Nanobody variants against an ABM domain-containing protein

The starting design was a nanobody (VHH) modelled against a helical patch and a neighbouring strand of an ABM domain-containing protein.

Target sequence: MTLLLVAVVEMVAGHEEAGRRYEDDVLTLLGRHGGVLERRMRDTTGGAEVQVIRFDERSGLDSFLADPRRAALRAEVGEAAPATRVLEVRDV

Starting nanobody: QLQLVESGGGLVQAGGSMRLSCAASGSIIGYVVGWHRQAPGKQRELVAAIGNDSTYYDDSVKGRFTISRDNTKNTVYLQMNSLKVEDTAVYYCARYSARRFDEEYWGQGTQVTVSS

Here is the predicted structure of the unmutated complex.
């Protein structure tokens, strides 16, 4: 069952560039897990992003979350890691 | 604060079996729990993960390890069979949220040592 997500990514104040670089890197992992970034939008002030992500199956989201490459990227960015809230969505 | 406690590690002979437990202080329903391991001088690697309707196994453990869970005990298990010296590592469990990608919790780890 295909899975559609909207992620709201909030950058840490003063660390927006590091947060955006982290997002650039972590989003490249989606393909390993049957995921696709369908849209990526940035807040006009640069403090946030909205990302539309699709996975072929829920198991792909699960393996993406637990991917040690994602954990390594989070460790590298440290305290500059953005906060990300995720909604599972459908068309209405 | 969610707490994760691993147990069940120890010394085992090659070819043997061992079951690890990851006990959570809160619910695991709706979350992803992964078992990771780190051998000396190596990077931490994902061994297995379990979500509500899915499991994942690294190729190196397929057919030998089984991940399972008991939602009523908030506990995730890793059954390890046909153990090899190469499986020697500290094993960690972690819980991830599909609703908050920045949310992750880690246990303290349990040592597994496989002797030849």
């Amino acid at each position: 069952m295909t899975l559609l997500l909207v992620a709201v990514v909030e950058m840490v104040a003063g660390h927006e560039e590091a947060g955006r670089r982290y997002e650039d890197d972590v989003l490249t992992l989606l393909g390993r897990h049957g995921g696709v970034l369908e849209r990526r939008m940035r807040d006009t002030t640069g403090g946030a992003e909205v990302q539309v992500i699709r996975f072929d199956e829920r198991s792909g989201l699960d393996s993406f979350l637990a991917d040690p490459r994602r954990a390594a990227l989070r460790a590298e960015v440290g305290e500059a890691a953005p906060a990300t809230r995720v909604l599972e969505v459908r068309d209405v | 604060q969610l707490q994760l406690v691993e147990s069940g590690g120890g010394l085992v002979q090659a070819g043997g079996s061992m079951r690890l437990s990851c006990a959570a202080s809160g619910s695991i329903i709706g979350y992803v729990v992964g078992w990771h391991r780190q051998a000396p001088g190596k990077q931490r690697e994902l061994v297995a993960a379990i979500g509500n309707d899915s499991t994942y196994y690294d190729d190196s453990v397929k057919g030998r390890f089984t991940i399972s869970r008991d939602n009523t005990k908030n506990t995730v298990y890793l059954q390890m069979n046909s153990l090899k010296v190469e499986d020697t590592a500290v094993y960690y469990c972690a819980r991830y949220s599909a609703r908050r990608f920045d949310e992750e919790y880690w246990g303290q780890g349990t040592q597994v040592t496989v002797s030849s």

All structures and effects described here were computed, not measured. Residues are numbered sequentially along each chain, without an antibody numbering scheme.

In CDR3, Arg99 and Phe101 made backbone hydrogen bonds with target Val86 and Thr84, and Tyr96 rested on target Leu65 and Ala66. Val32 in CDR1 and Ser54 in CDR2 met target Asp62. Each mutant was made from, and compared with, the best design so far, called the parent sequence.

1. Val32→Ala left computed binding about the same. The smaller side chain still touched target Asp62, suggesting that valine's extra methyl groups added little. The parent sequence kept valine.

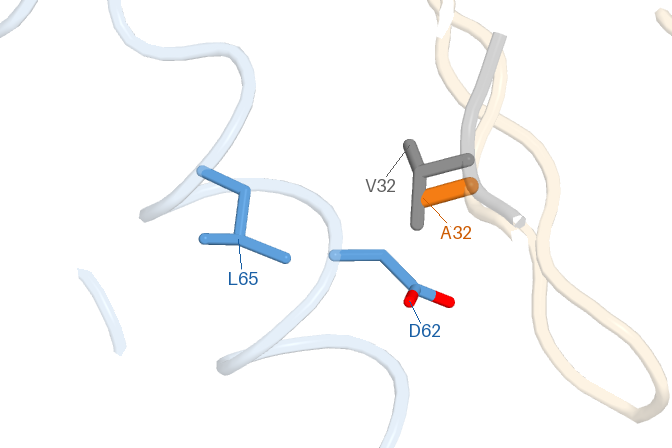
Val32→Ala, with the old side chain in gray, the new one in orange, and target Asp62 and Leu65 in blue. Dashes in these pictures mark polar contacts in a single prediction; the discussion ignores those that don't recur across predictions.

2. Tyr96→Asp had a strongly negative predicted effect. Aspartate formed a salt bridge with target Arg70 but gave up the ring's packing against Leu65 and Ala66, and binder Phe101 lost its hold on target Thr84. The charge pair was apparently a poor exchange for covering a nonpolar patch.

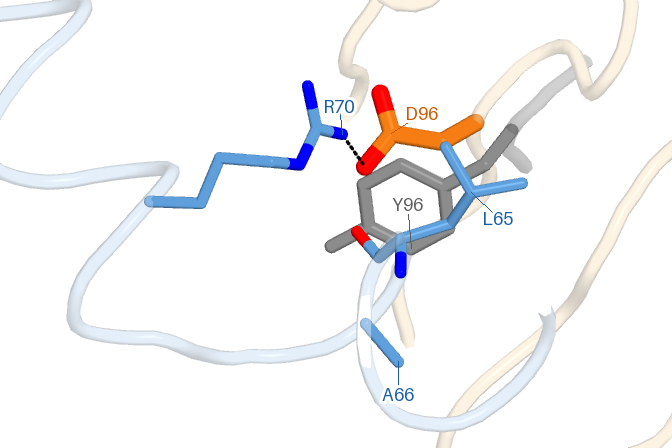
Tyr96→Asp beside target Leu65, Ala66 and Arg70.

3. With Val32→Lys, computed binding went down sharply. Lysine stayed against target Asp62 and added a salt bridge to it, while binder Ser54 lost contact with target Ser59. These changes hardly explain so large a drop, although a long, charged side chain may be difficult to accommodate here.

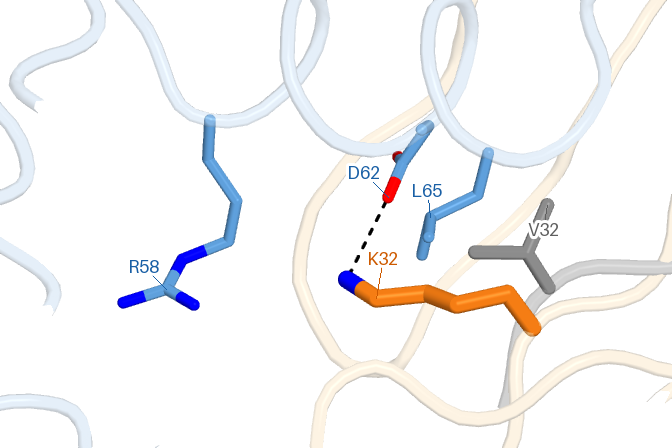
Val32→Lys with target Arg58, Asp62 and Leu65.

4. Phe101→Asn also sent computed binding far down. Phenylalanine had nestled among target Leu61, Phe64, Leu65, Thr84 and Val86, a largely hydrophobic pocket that a small polar amide would probably fill badly. The mutant could not be placed reliably on the target, so its contacts are unknown.

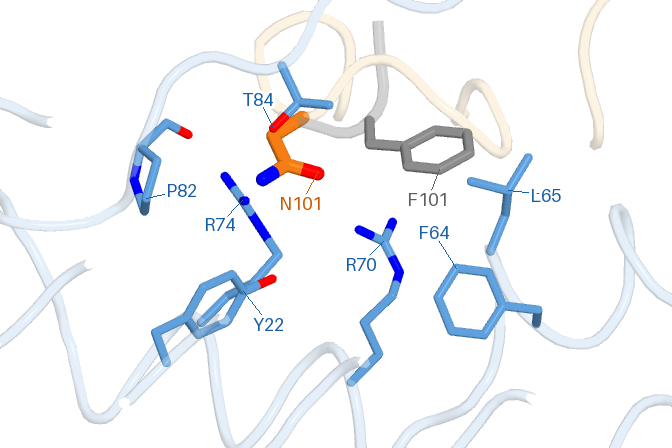
Phe101→Asn, laid onto the earlier design's pose, with target Phe64, Leu65, Arg70 and Thr84.

5. Phe101→Trp had a positive predicted effect, and this mutant became the parent sequence. Tryptophan kept all of phenylalanine's contacts, including the backbone hydrogen bonds to target Arg70 and Thr84, and also reached target Leu5 and Ile53. The larger ring probably filled the pocket more completely. In the binder's framework, His36 and Leu46 picked up contacts with target Ala66 and Ser63, respectively.

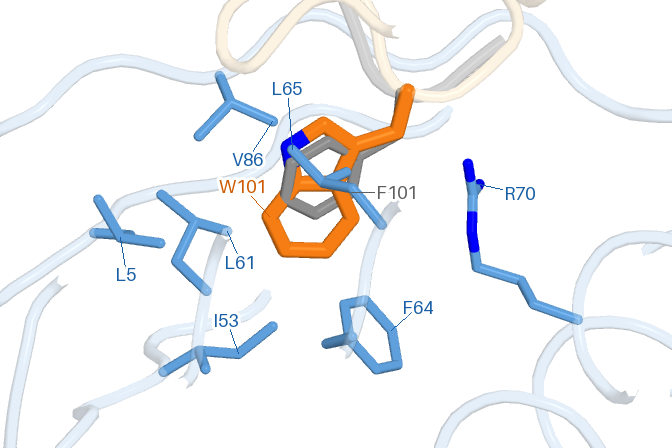
Phe101→Trp among target Leu5, Ile53, Leu61, Phe64, Leu65 and Val86.

6. The predicted effect of Arg99→Glu was neutral, and arginine stayed. The backbone hydrogen bond with target Val86 survived the charge reversal, as might be expected of a contact made by the main chain.

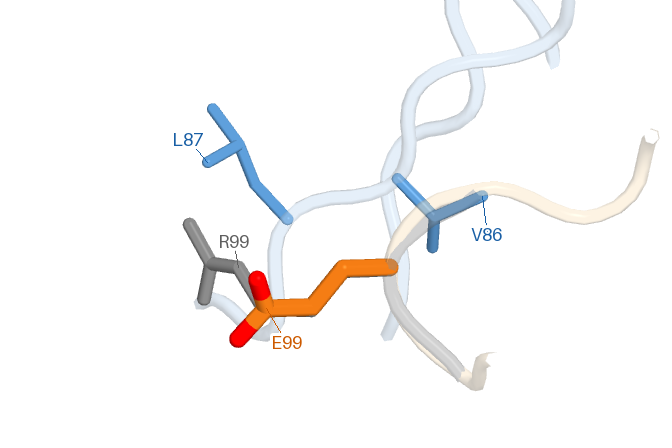
Arg99→Glu next to target Val86 and Leu87.

7. Computed binding went down with Arg99→Leu. The backbone bond to target Val86 again held, and the only loss was a contact elsewhere, between binder Leu46 and target Pro68. The local contacts do not explain why leucine fared worse than glutamate.

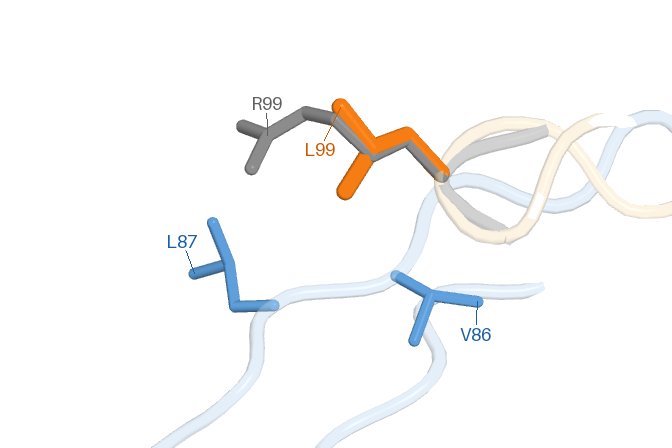
Arg99→Leu next to target Val86 and Leu87.

8. For Ser54→Lys, the predicted effect was large and negative. Serine had touched target Arg58 and Ser59 and hydrogen-bonded to Asp62, whereas lysine kept only the Ser59 contact and formed no salt bridge. Binder His36, Leu46 and Tyr56 also lost contacts along the target helix. A short hydroxyl side chain seemed to suit Asp62 better than a long one of opposite charge.

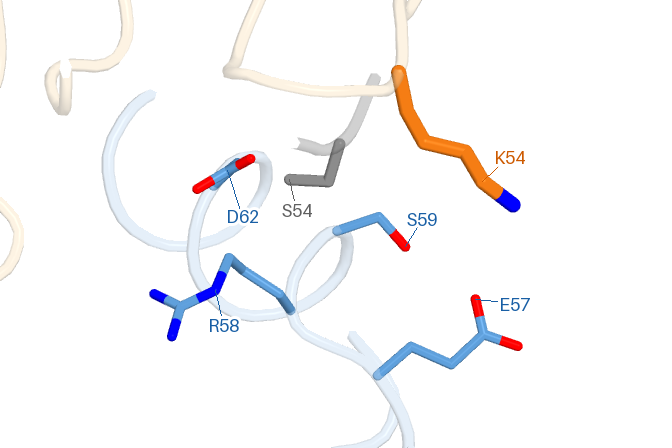
Ser54→Lys with target Arg58, Ser59 and Asp62.

9. Computed binding went up with Tyr96→Phe, which joined Trp101 in the parent sequence. The ring still lay on target Leu65 and Ala66, a nonpolar surface that may favor the absence of a hydroxyl. Framework changes may also have contributed: binder His36 traded packing against target Ala66 for a hydrogen bond to its backbone, and binder Arg44 replaced Leu46 against target Pro68.

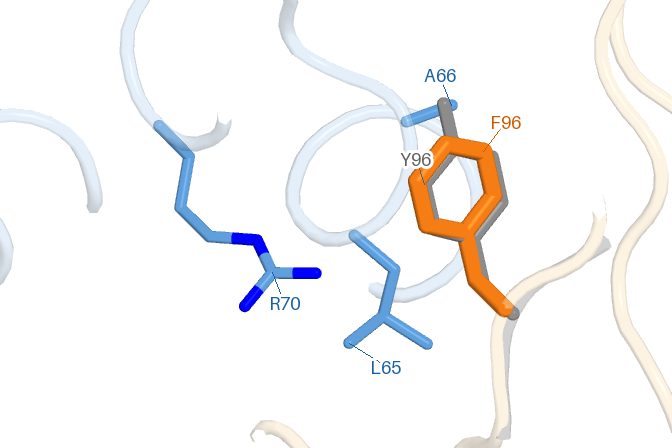
Tyr96→Phe beside target Leu65, Ala66 and Arg70.

10. Trp101→Ser brought computed binding down steeply. Serine engaged only target Thr84, leaving the hydrophobic pocket unfilled, and binder Asp102 lost its contacts with target Arg74, Ala83 and Thr84. A new salt bridge from binder Glu104 to target Arg70 evidently did not compensate.

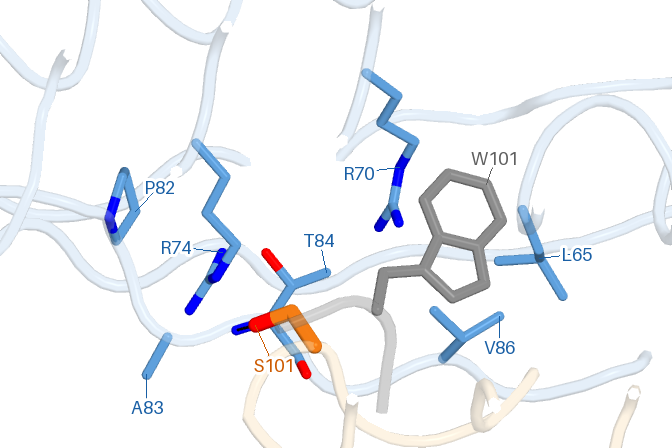
Trp101→Ser with target Leu65, Arg70, Arg74, Thr84 and Val86.

11. Asp102→Tyr made little difference to computed binding and was not carried forward. This CDR3 residue gave up hydrogen bonds to target Arg74 and Thr84 and instead lay along Ala83, Thr84 and Arg85. Binder Arg100 also no longer sat close to the like charge of target Arg85, so gains and losses may have balanced.

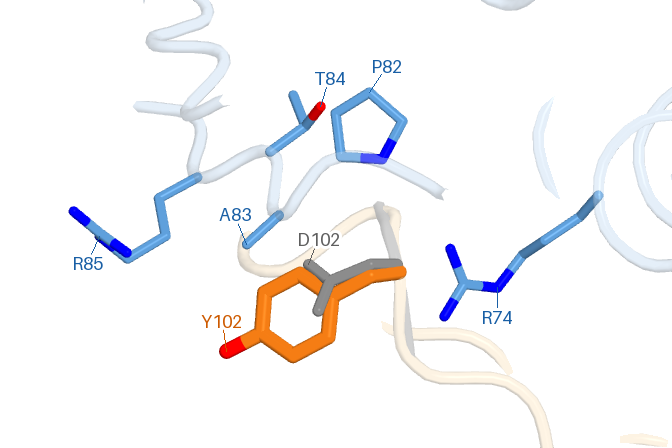
Asp102→Tyr near target Arg74, Ala83, Thr84 and Arg85.

12. Arg99→Tyr had no appreciable predicted effect, leaving the parent sequence as it was. Tyrosine preserved the main-chain bond with target Val86, and its ring found no additional partner.

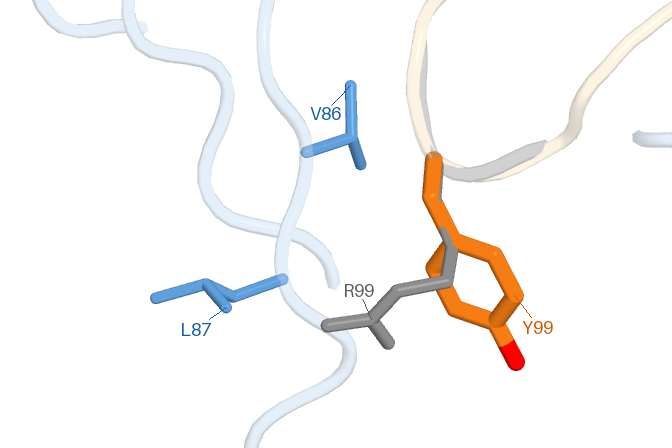
Arg99→Tyr next to target Val86 and Leu87.

13. The predicted effect of Ser54→Asp was strongly negative. The nanobody shifted, taking this residue away from target Ser59 and Asp62 to lie against Pro68, salt-bridged to Arg69 but near the like charge of Asp67. Binder Val32 also left target Asp62. Repulsion between the new carboxylate and Asp62 plausibly disfavored the original pose.

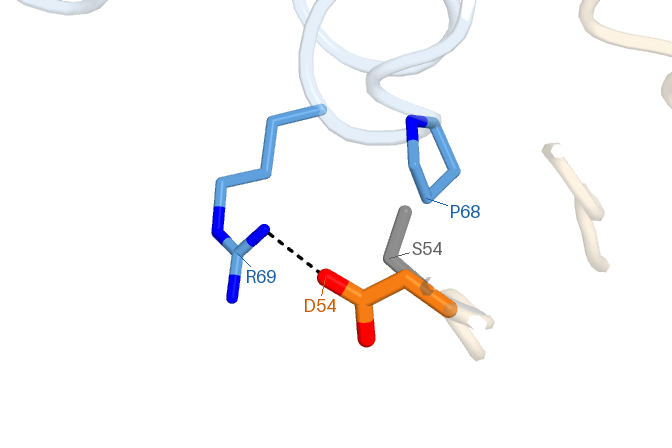
Ser54→Asp, with the old binder laid onto the new pose, near target Pro68 and Arg69.

14. Computed binding held about steady with Phe96→Leu, and phenylalanine was retained. Leucine covered the same target residues, Leu65 and Ala66, which suggests that nonpolar bulk mattered more here than aromaticity.

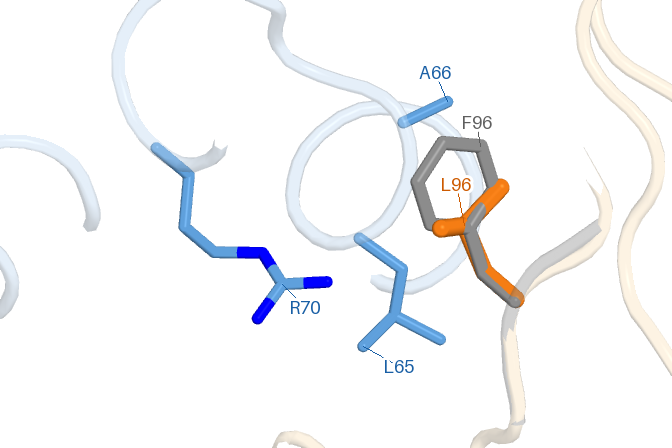
Phe96→Leu beside target Leu65, Ala66 and Arg70.

15. Asp102→Ser was predicted to be neutral and was not adopted. Serine kept the backbone hydrogen bond to target Arg74 but lost the contacts with Ala83 and Thr84, so those appeared dispensable.

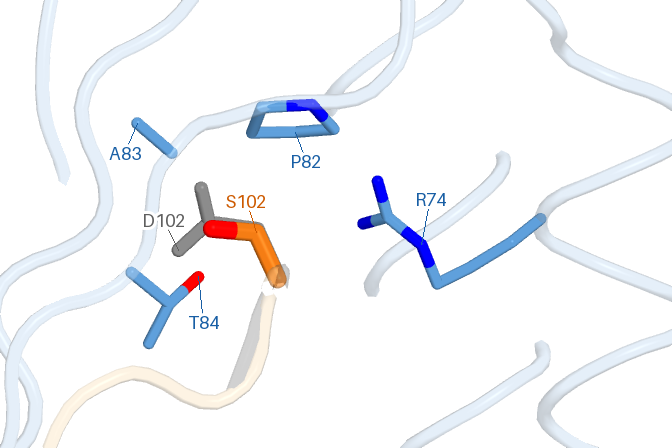
Asp102→Ser near target Arg74, Ala83 and Thr84.

16. Trp101→Ala had a negative predicted effect. Alanine kept the backbone bonds to target Arg70 and Thr84 but packed only against Thr84, leaving most of the pocket empty. The penalty was smaller than with serine, perhaps because neighbouring binder Asp102 held its contacts and gained a salt bridge to target Arg74.

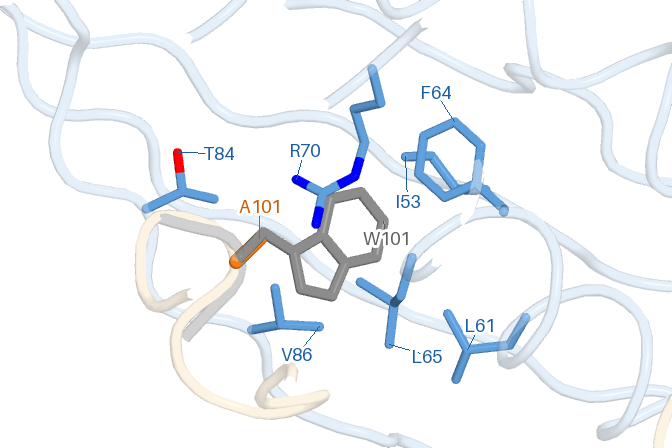
Trp101→Ala among target Ile53, Leu61, Phe64, Leu65, Thr84 and Val86.

17. With Gly51→His, computed binding went a long way down. This CDR2 glycine had only grazed target Asp62, whereas histidine lay against Ala66 in a shifted pose, and binder Val32, His36 and Arg44 lost their earlier contacts. There was probably no room for a ring in the original arrangement.

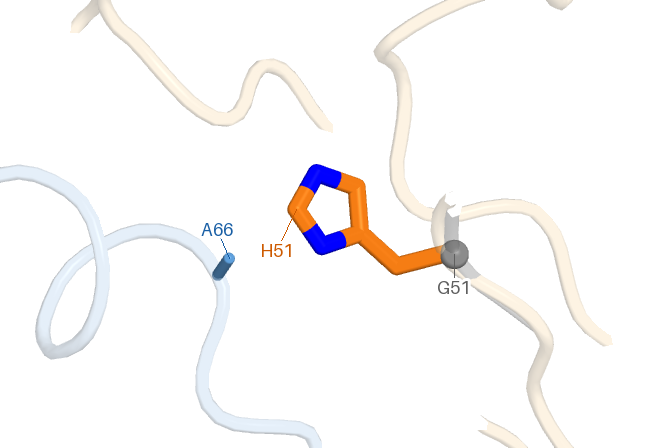
Gly51→His, with the old binder laid onto the new pose, beside target Ala66.

The best design overall was Tyr96→Phe + Phe101→Trp. Its computed binding was far above that of the start, and its interface was predicted with confidence.

Final nanobody: QLQLVESGGGLVQAGGSMRLSCAASGSIIGYVVGWHRQAPGKQRELVAAIGNDSTYYDDSVKGRFTISRDNTKNTVYLQMNSLKVEDTAVYYCARFSARRWDEEYWGQGTQVTVSS

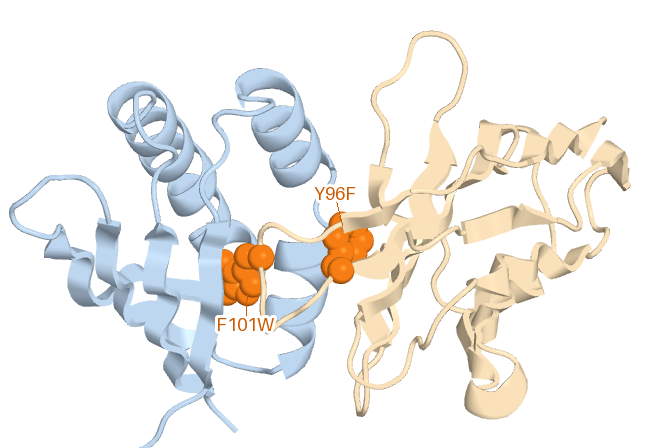
The final complex, with the target in pale blue, the binder in pale orange and the side chains of Tyr96→Phe + Phe101→Trp as orange spheres.

Above all, the predictions favor a large aromatic side chain at binder position 101. Tryptophan did best in the pocket lined by target Leu5, Ile53, Leu61, Phe64, Leu65 and Val86. They also favor a nonpolar residue, phenylalanine or leucine, at binder position 96 over target Leu65 and Ala66. Facing target Asp62, the preference is for small binder residues: valine or alanine at 32, glycine at 51 and a hydrogen-bonding serine at 54.

Binder positions 99 and 102, along the target strand, allow more variety, although leucine at 99 was unfavorable. The substitutions to avoid are small side chains at 101, bulk at 51, and charge at 32, 54 or 96, where even a new salt bridge came with much lower computed binding.